A nanobody against a transferrin-binding protein-like solute binding protein

Our target was the transferrin-binding protein-like solute binding protein of Paralysiella testudinis.

The target sequence: MSYARYGVVKVDGNPIVFAQGNLSTDTPTTGKATYEGLSVHVAGSAAPITGDSRFDVDFGAKKLIGVVGVAGGGIELSADITGNTFSGTHQISGVQTQGAFYGPQAAELSGTYSNKAANYNGAFGAVKQP

The starting nanobody, numbered sequentially along the chain: QVKLEESGGGSVQTGGSLRLTCAASGRVSRLFAVGWFRQAPGKEREFVSGIKTYSGSTGYADSVKGRFTISRDNAKNTVDLQMNSLKPEDTAIYYCAAARSLWFSTEPEDMDYWGQGTQVTVSS

The two are predicted to dock like this:
């Protein structure tokens, strides 16, 4: 990724997930795009695991849906887009997602997710596909 | 790169039951929705039921709600359609279909892969 970075760091022994970078200033307001990339998942005290990520984005409807890969399957994420950011709560699992678009024309996206009841969180980063 | 194979079709009397199975093979990790469509003679292909691969969310056409149940078997990479209380109007060729899009759709044109179909015939 050229505009965003994500990951996990330990703060006083506690894993903290993050996503940051050069925010998009020209995020599209129409059209659809597919993003593909990676993720990191943190469940309880277990070591972080890496996975893939996929996002389908509808800039016209201001919505996105994604999946991050975890052992035994994946976690579906959903969010609404406001300007160059997105946030949402998945209607079934309750997992909360927040993030942003980075680089020119939303070239990249990155963000974090959390589910306090299920005791996990993670981060993801993905690149717009042609 | 993905193959869908249906099985379990056949003939039953009104009120009977059948279980259809769709087996997926090949590059299945990028399939985010799997479902069933049906086509009666002289009619357009119509949505019956679908299941999202990761969330497990299900959807049903109004005409089959309460009678049909879709389920997924992760160990076998199969999706089943249990059809109960069958009626003559359920007579059709049933097709398994799958999509790489994360957006839910009941439209045949939004499906990326199709099986060859299996005949279901319900006699009065």
């Amino acid at each position: 990724m050229s505009y965003a970075r994500y990951g996990v760091v330990k703060v006083d022994g506690n894993p903290i997930v993050f996503a940051q970078g050069n925010l998009s200033t020209d995020t599209p307001t129409t059209g659809k795009a597919t993003y593909e990339g990676l993720s990191v998942h943190v469940a309880g005290s277990a070591a972080p695991i890496t996975g893939d990520s996929r996002f389908d984005v509808d800039f016209g409807a201001k919505k996105l849906i994604g999946v991050v890969g975890v052992a035994g399957g994946g976690i579906e994420l959903s969010a609404d887009i406001t300007g160059n950011t997105f946030s949402g709560t998945h209607q079934i699992s309750g997992v909360q997602t927040q993030g942003a678009f980075y680089g020119p024309q939303a070239a990249e996206l990155s963000g974090t997710y959390s589910n306090k009841a299920a005791n996990y969180n993670g981060a993801f980063g993905a690149v717009k596909q042609p | 790169q993905v193959k869908l194979e249906e099985s379990g079709g056949g003939s039953v009397q009104t009120g009977g039951s059948l279980r259809l199975t769709c087996a997926a093979s090949g590059r299945v990790s990028r399939l985010f929705a799997v479902g069933w469509f049906r086509q009666a003679p002289g009619k357009e292909r119509e949505f019956v039921s679908g299941i999202k691969t990761y969330s497990g969310s299900t959807g049903y056409a109004d005409s089959v709600k309460g009678r049909f149940t879709i389920s997924r078997d992760n160990a076998k990479n199969t999706v089943d359609l249990q059809m109960n209380s069958l009626k003559p109007e359920d007579t059709a060729i049933y097709y398994c279909a799958a999509a790489r899009s994360l957006w839910f759709s009941t439209e045949p044109e939004d499906m990326d892969y199709w099986g060859q179909g299996t005949q279901v015939t319900v006699s009065s």

Every structure and binding outcome here was a computational prediction, not a measurement.

In the first round, our calculations indicated that R30A/Y54V/S57A/L102R strongly disfavored complex formation. In the starting design, our baseline, the binder's Leu102 lay against the target's Arg54, Phe55, Asp56, Ile65 and Gly66. An arginine there may have been repelled by the target's Arg54, but the model could not place this variant reliably, so that was only an inference.

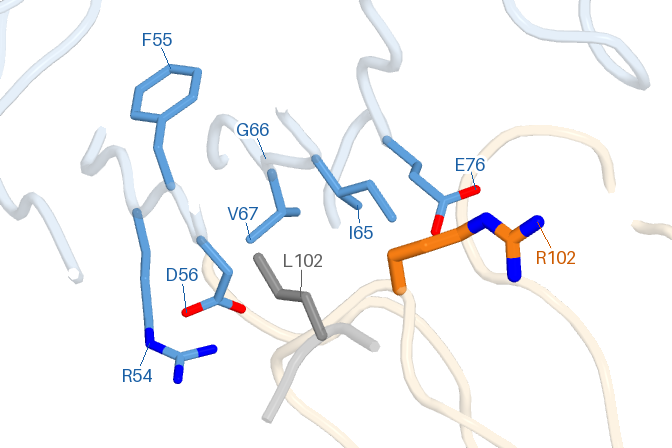
L102R near the target's Arg54, Asp56 and Ile65, with the old side chain gray, the new one orange and target residues blue. The close-ups each come from a single predicted structure, whose polar contacts are dashed; the discussion ignores those that don't recur across predictions.

Following F32E/Y54M/S101A/L102I, the target was predicted to be bound far worse than by the baseline, again without a dependable pose. The binder's Phe32 had rested on the target's Arg54 and Val67. Glutamate might pair with that arginine, but would make a poor cover for the valine.

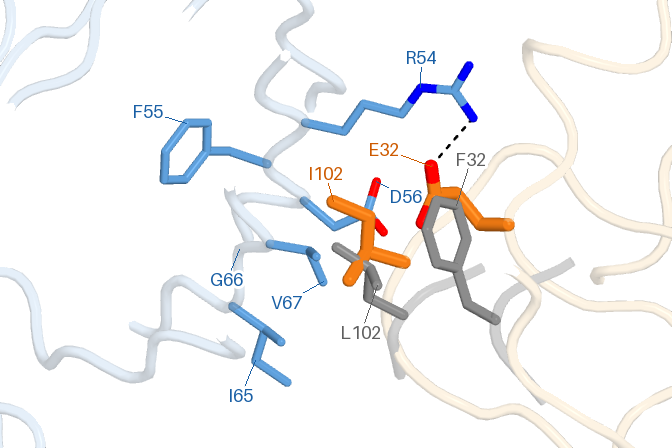
L102I and F32E near the target's Arg54, Ile65 and Val67.

Given R30L/F32W/Y54N, the model expected greatly diminished binding and settled on no clear arrangement. Leucine could not keep the salt bridge from the binder's Arg30 to the target's Glu36. Asparagine also lacked the ring that the binder's Tyr54 had laid over the target's Val67, Gly73 and Gly74, where the glycines leave backbone open to a flat side chain.

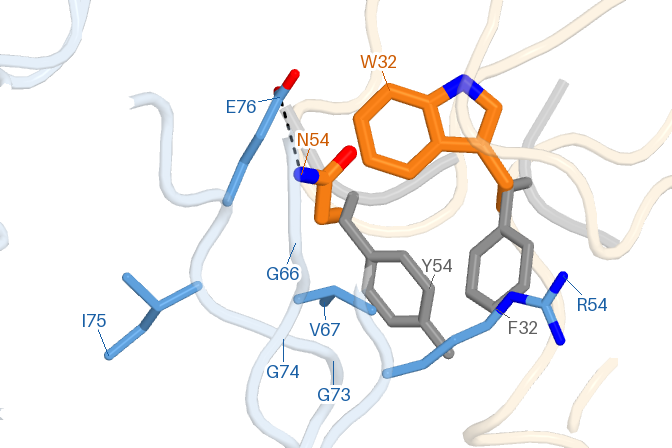
Y54N and F32W near the target's Arg54, Val67, Gly73 and Gly74.

My read on Y54R/S55D/R100G/L102W was a large predicted loss in affinity. The binder's Arg100 had formed a backbone hydrogen bond with the target's Arg54. Glycine may have loosened that loop, CDR3, while tryptophan may have crowded the leucine's site, though no trustworthy complex emerged to check either idea.

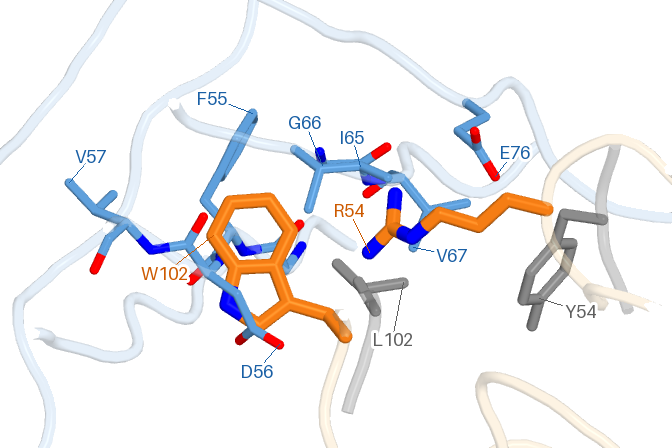
L102W and Y54R laid onto the earlier design's pose, near the target's Arg54, Ile65, Val67 and Glu76.

Calculations on F32D/R100Y/L102Y indicated that complex formation was heavily disfavored, and the geometry was uncertain. The binder had traded a ring for a short acid beside the target's Val67, and a leucine for a larger, polar-tipped ring. Either could have spoiled the nonpolar fit.

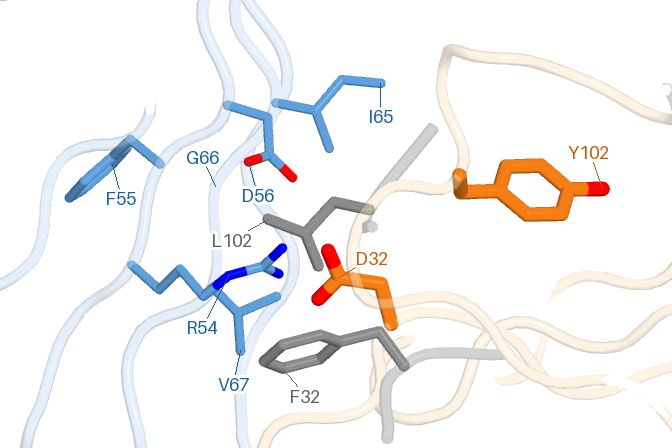
L102Y and F32D near the target's Arg54, Phe55, Ile65 and Val67.

After S57Y/R100E/L102F/W103H, the target was expected to be held much more weakly, in no well-defined orientation. The binder's Trp103 had stretched across the target's Asp56 to Asp58 and Lys63 to Ile65. A smaller, more polar histidine probably could not cover that much strand surface.

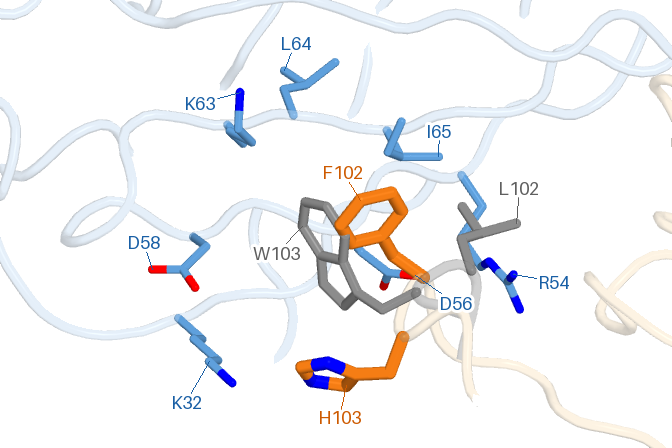
L102F and W103H near the target's Asp56, Asp58, Lys63 and Ile65.

With R30K/K52G/S55I/R100Y, the model anticipated sharply reduced binding and offered no convincing pose. The binder's Lys52 had made a salt bridge to the target's Glu76, which the binder's Ser55 also touched. Glycine removed the positive partner and isoleucine put a greasy group near the acid, a plausible double penalty.

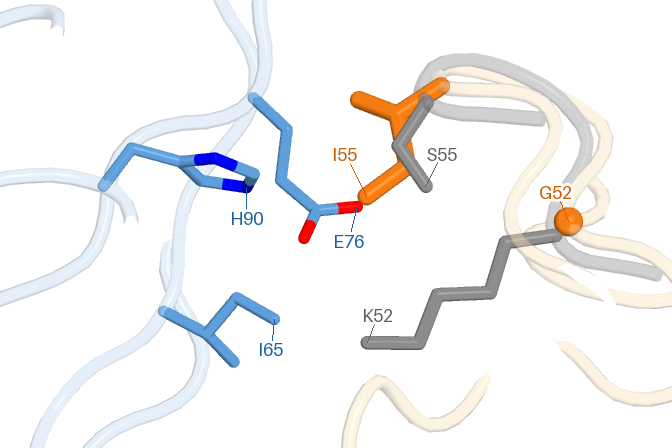
S55I and K52G laid onto the earlier design's pose, near the target's Ile65, Glu76 and His90.

I read R100F/L102N/W103F as a steep drop in predicted affinity, with the docking unresolved. The binder's Leu102 and Trp103 had both leaned on the target's Ile65. Making one polar and the other smaller likely weakened that shared patch.

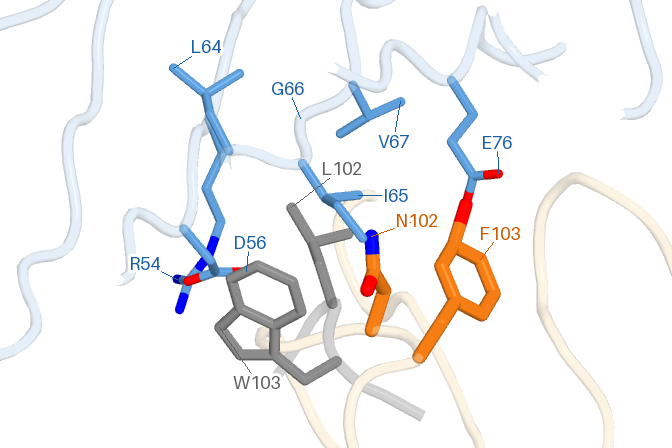
L102N and W103F near the target's Asp56, Leu64 and Ile65.

Our calculations had F32Y/S55F/S57A/R100K working strongly against complex formation. The binder's Ser57 had only grazed the target's Ile92, and the mutations at 32 and 100 were conservative. I suspected the bulky phenylalanine beside the target's Glu76, but had no reliable structure to confirm it.

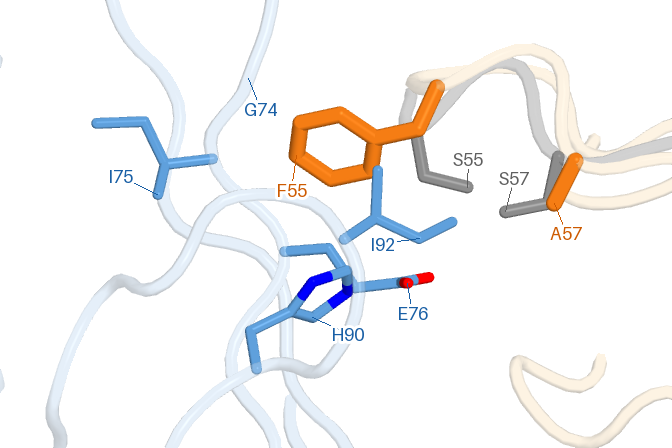
S55F and S57A near the target's Glu76, His90 and Ile92.

Following R30I/S55A/S101D/L102I, the target was predicted to be bound far less well, and the binder's placement was unclear. Its Ser101 had just brushed the target's Arg54 and Asp56, so aspartate there faced both an opposite and a like charge. Isoleucine at 102 branches closer to the backbone than leucine and may have fitted poorly.

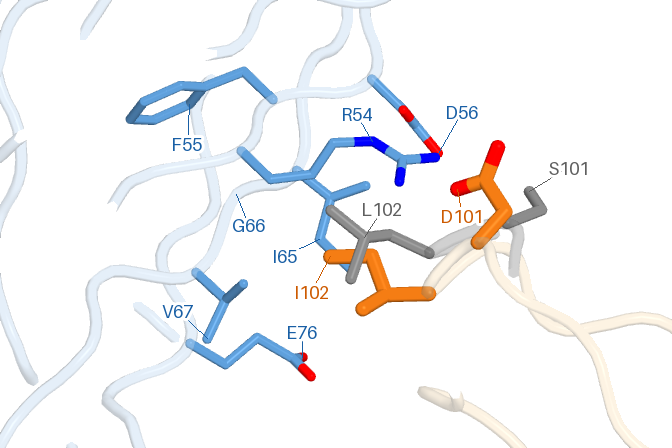
L102I and S101D laid onto the earlier design's pose, near the target's Arg54, Asp56 and Ile65.

Given R30I/S57D/L102Y, the model expected much poorer binding and found no credible pose. The binder lost the charge that had paired with the target's Glu36, along with its well-surrounded leucine. Every replacement of Leu102 had now fared badly, though always alongside other mutations. The starting design remained the baseline.

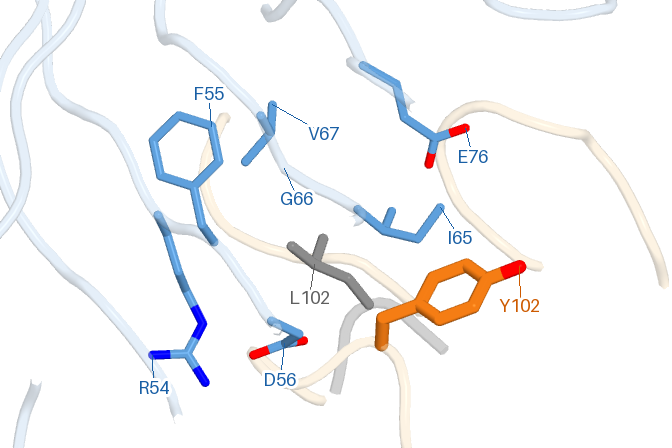
L102Y near the target's Arg54, Phe55, Ile65 and Val67.

My read on F32Y/Y54H/S55P was a probable loss in predicted affinity, though a milder one. The binder's Tyr32 kept the target's Arg54 and Val67, Pro55 still touched the target's Glu76, and Leu102 picked up Val67. At binder position 54, histidine held the two target glycines but no longer reached the valine. The smaller ring may have been the cost, and we kept the baseline.

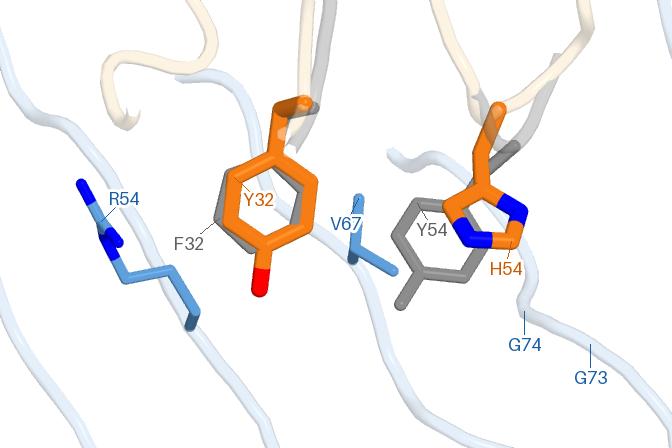
Y54H and F32Y near the target's Arg54, Val67, Gly73 and Gly74.

Our calculations indicated that V28T/F32Y/Y54F favored complex formation, and it became the baseline. The binder's Phe54 covered the target's Val67, Gly73 and Gly74 just as tyrosine had. Its Tyr32 stayed on the target's Arg54 but left Val67, and position 28 made no lasting contact before or after. These contacts did not explain the gain.

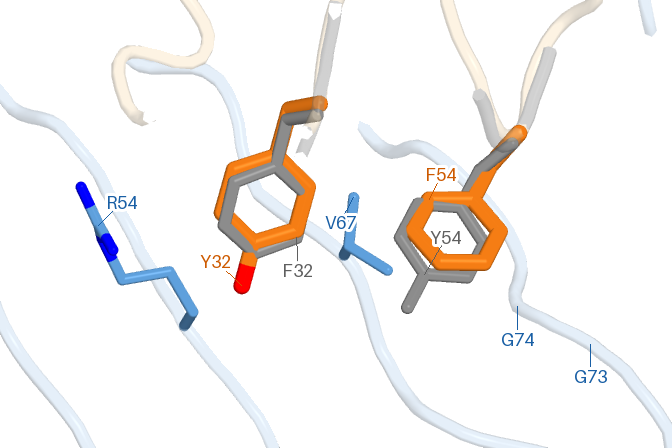
Y54F and F32Y near the target's Arg54, Val67, Gly73 and Gly74.

Following R30S/F54Y/S55N/T58A, the target was predicted to be bound better than by the baseline, so all four mutations were carried forward. The binder's Arg30 had by then only a faint contact with the target's Glu36, leaving serine little to lose. Its Asn55 merely skimmed the target's Gly74 and Glu76, and position 58 stayed out of steady contact.

The binder's restored Tyr54 packed against the target's Val67 and Glu76, hydrogen bonded to Glu76, and paired backbone to backbone with Gly74. Those bonds could account for the improvement. Yet the starting design had the same tyrosine without them, so the surrounding mutations probably influenced how the loop sat.

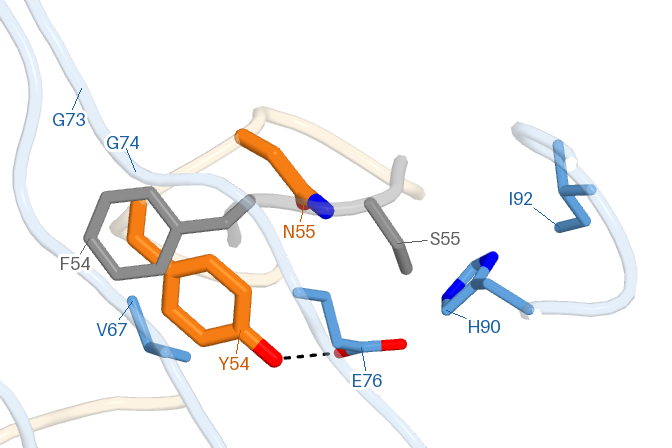
F54Y and S55N near the target's Val67, Gly74 and Glu76.

Given A33I/Y54W/N55D/R100K, the model expected improved binding, and this became the baseline. The binder's Trp54 retained the hydrogen bonds and added packing on the target's Gly74. Its Lys100 kept the backbone bond to the target's Arg54, and position 33 still had no steady contact. In CDR3, Leu102 gained contact with the target's Phe55, while Trp103 lost the target's Val57 and Asp58.

The binder's Asp55, meanwhile, sat near the like charge of the target's Glu76. That would ordinarily be unfavorable, though the binder's Lys52 may have offset it. No single mutation could be credited.

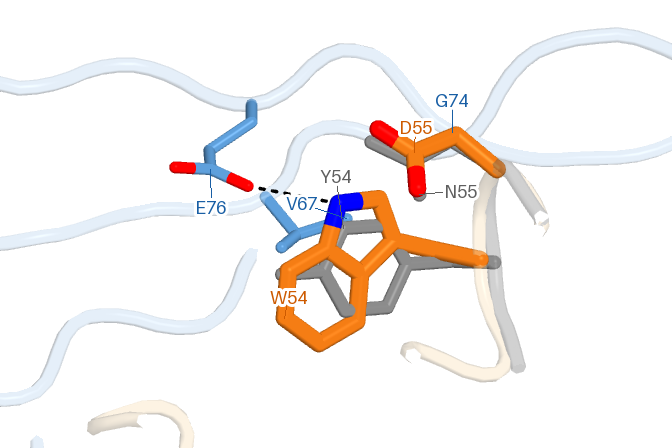
Y54W and N55D near the target's Val67, Gly74 and Glu76.

My read on L31I/Y32F/W54Y/K100R was probably no real difference in predicted affinity, and the baseline stood. The binder's Phe32, Tyr54 and Arg100 reproduced the contacts of the residues they replaced, position 31 remained outside the interface, and Leu102 let go of the target's Phe55. Tyrosine matched tryptophan even in packing on the target's Gly74, suggesting that the larger ring was not essential.

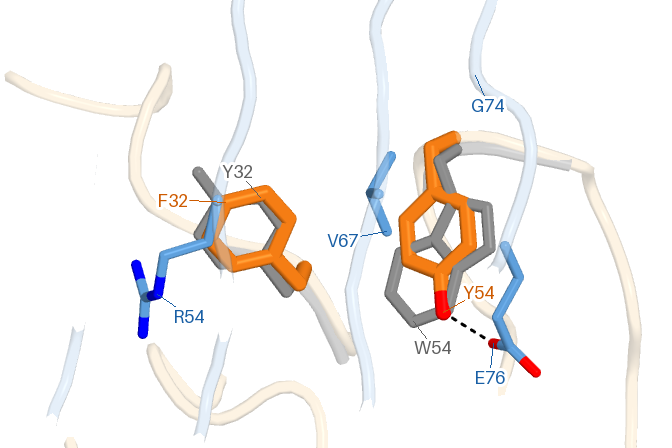
W54Y and Y32F near the target's Arg54, Val67, Gly74 and Glu76.

The best design overall was thus the one from round fifteen, carrying V28T/R30S/F32Y/A33I/Y54W/S55D/T58A/R100K relative to the start. It was predicted to bind far better than the starting nanobody, with a confidently modelled interface.

Its sequence: QVKLEESGGGSVQTGGSLRLTCAASGRTSSLYIVGWFRQAPGKEREFVSGIKTWDGSAGYADSVKGRFTISRDNAKNTVDLQMNSLKPEDTAIYYCAAAKSLWFSTEPEDMDYWGQGTQVTVSS

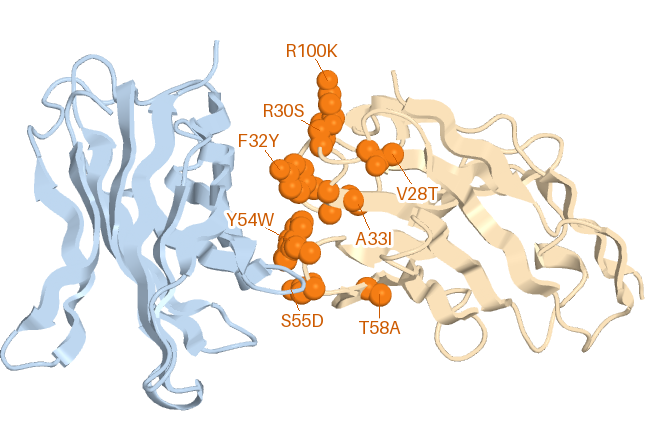
The final complex, with the target pale blue, the binder pale orange and the side chains that differ from the start as orange spheres.

So what did this target want? The predictions favored a binder that covered its exposed strands with nonpolar side chains and hydrogen bonded along them. In CDR3, that meant Leu102 over the target's Arg54 to Asp56 and Ile65 to Val67, with a backbone bond to Asp56, and the broad ring of Trp103 over Asp56 and Lys63 to Ile65. The binder's Ser101 also bonded to Asp56 in the final model, and either lysine or arginine at 100 supported the backbone bond to the target's Arg54.

In CDR2, the predictions favored Lys52 opposite the target's Glu76, and an aromatic at 54 that reached the target's Val67, preferably tyrosine or tryptophan bonded to Gly74 and Glu76. Small polar residues served at binder position 55. In CDR1, phenylalanine or tyrosine at 32 suited the target's Arg54, while the salt bridge from the binder's Arg30 appeared dispensable.

The predictions argued against replacing the binder's Leu102, Trp103 or Lys52, and against acids or tryptophan at 32, histidine or nonaromatic residues at 54, and bulky nonpolar residues at 55. Because every round combined mutations, each of those cautions rested on a pattern and not on an isolated test.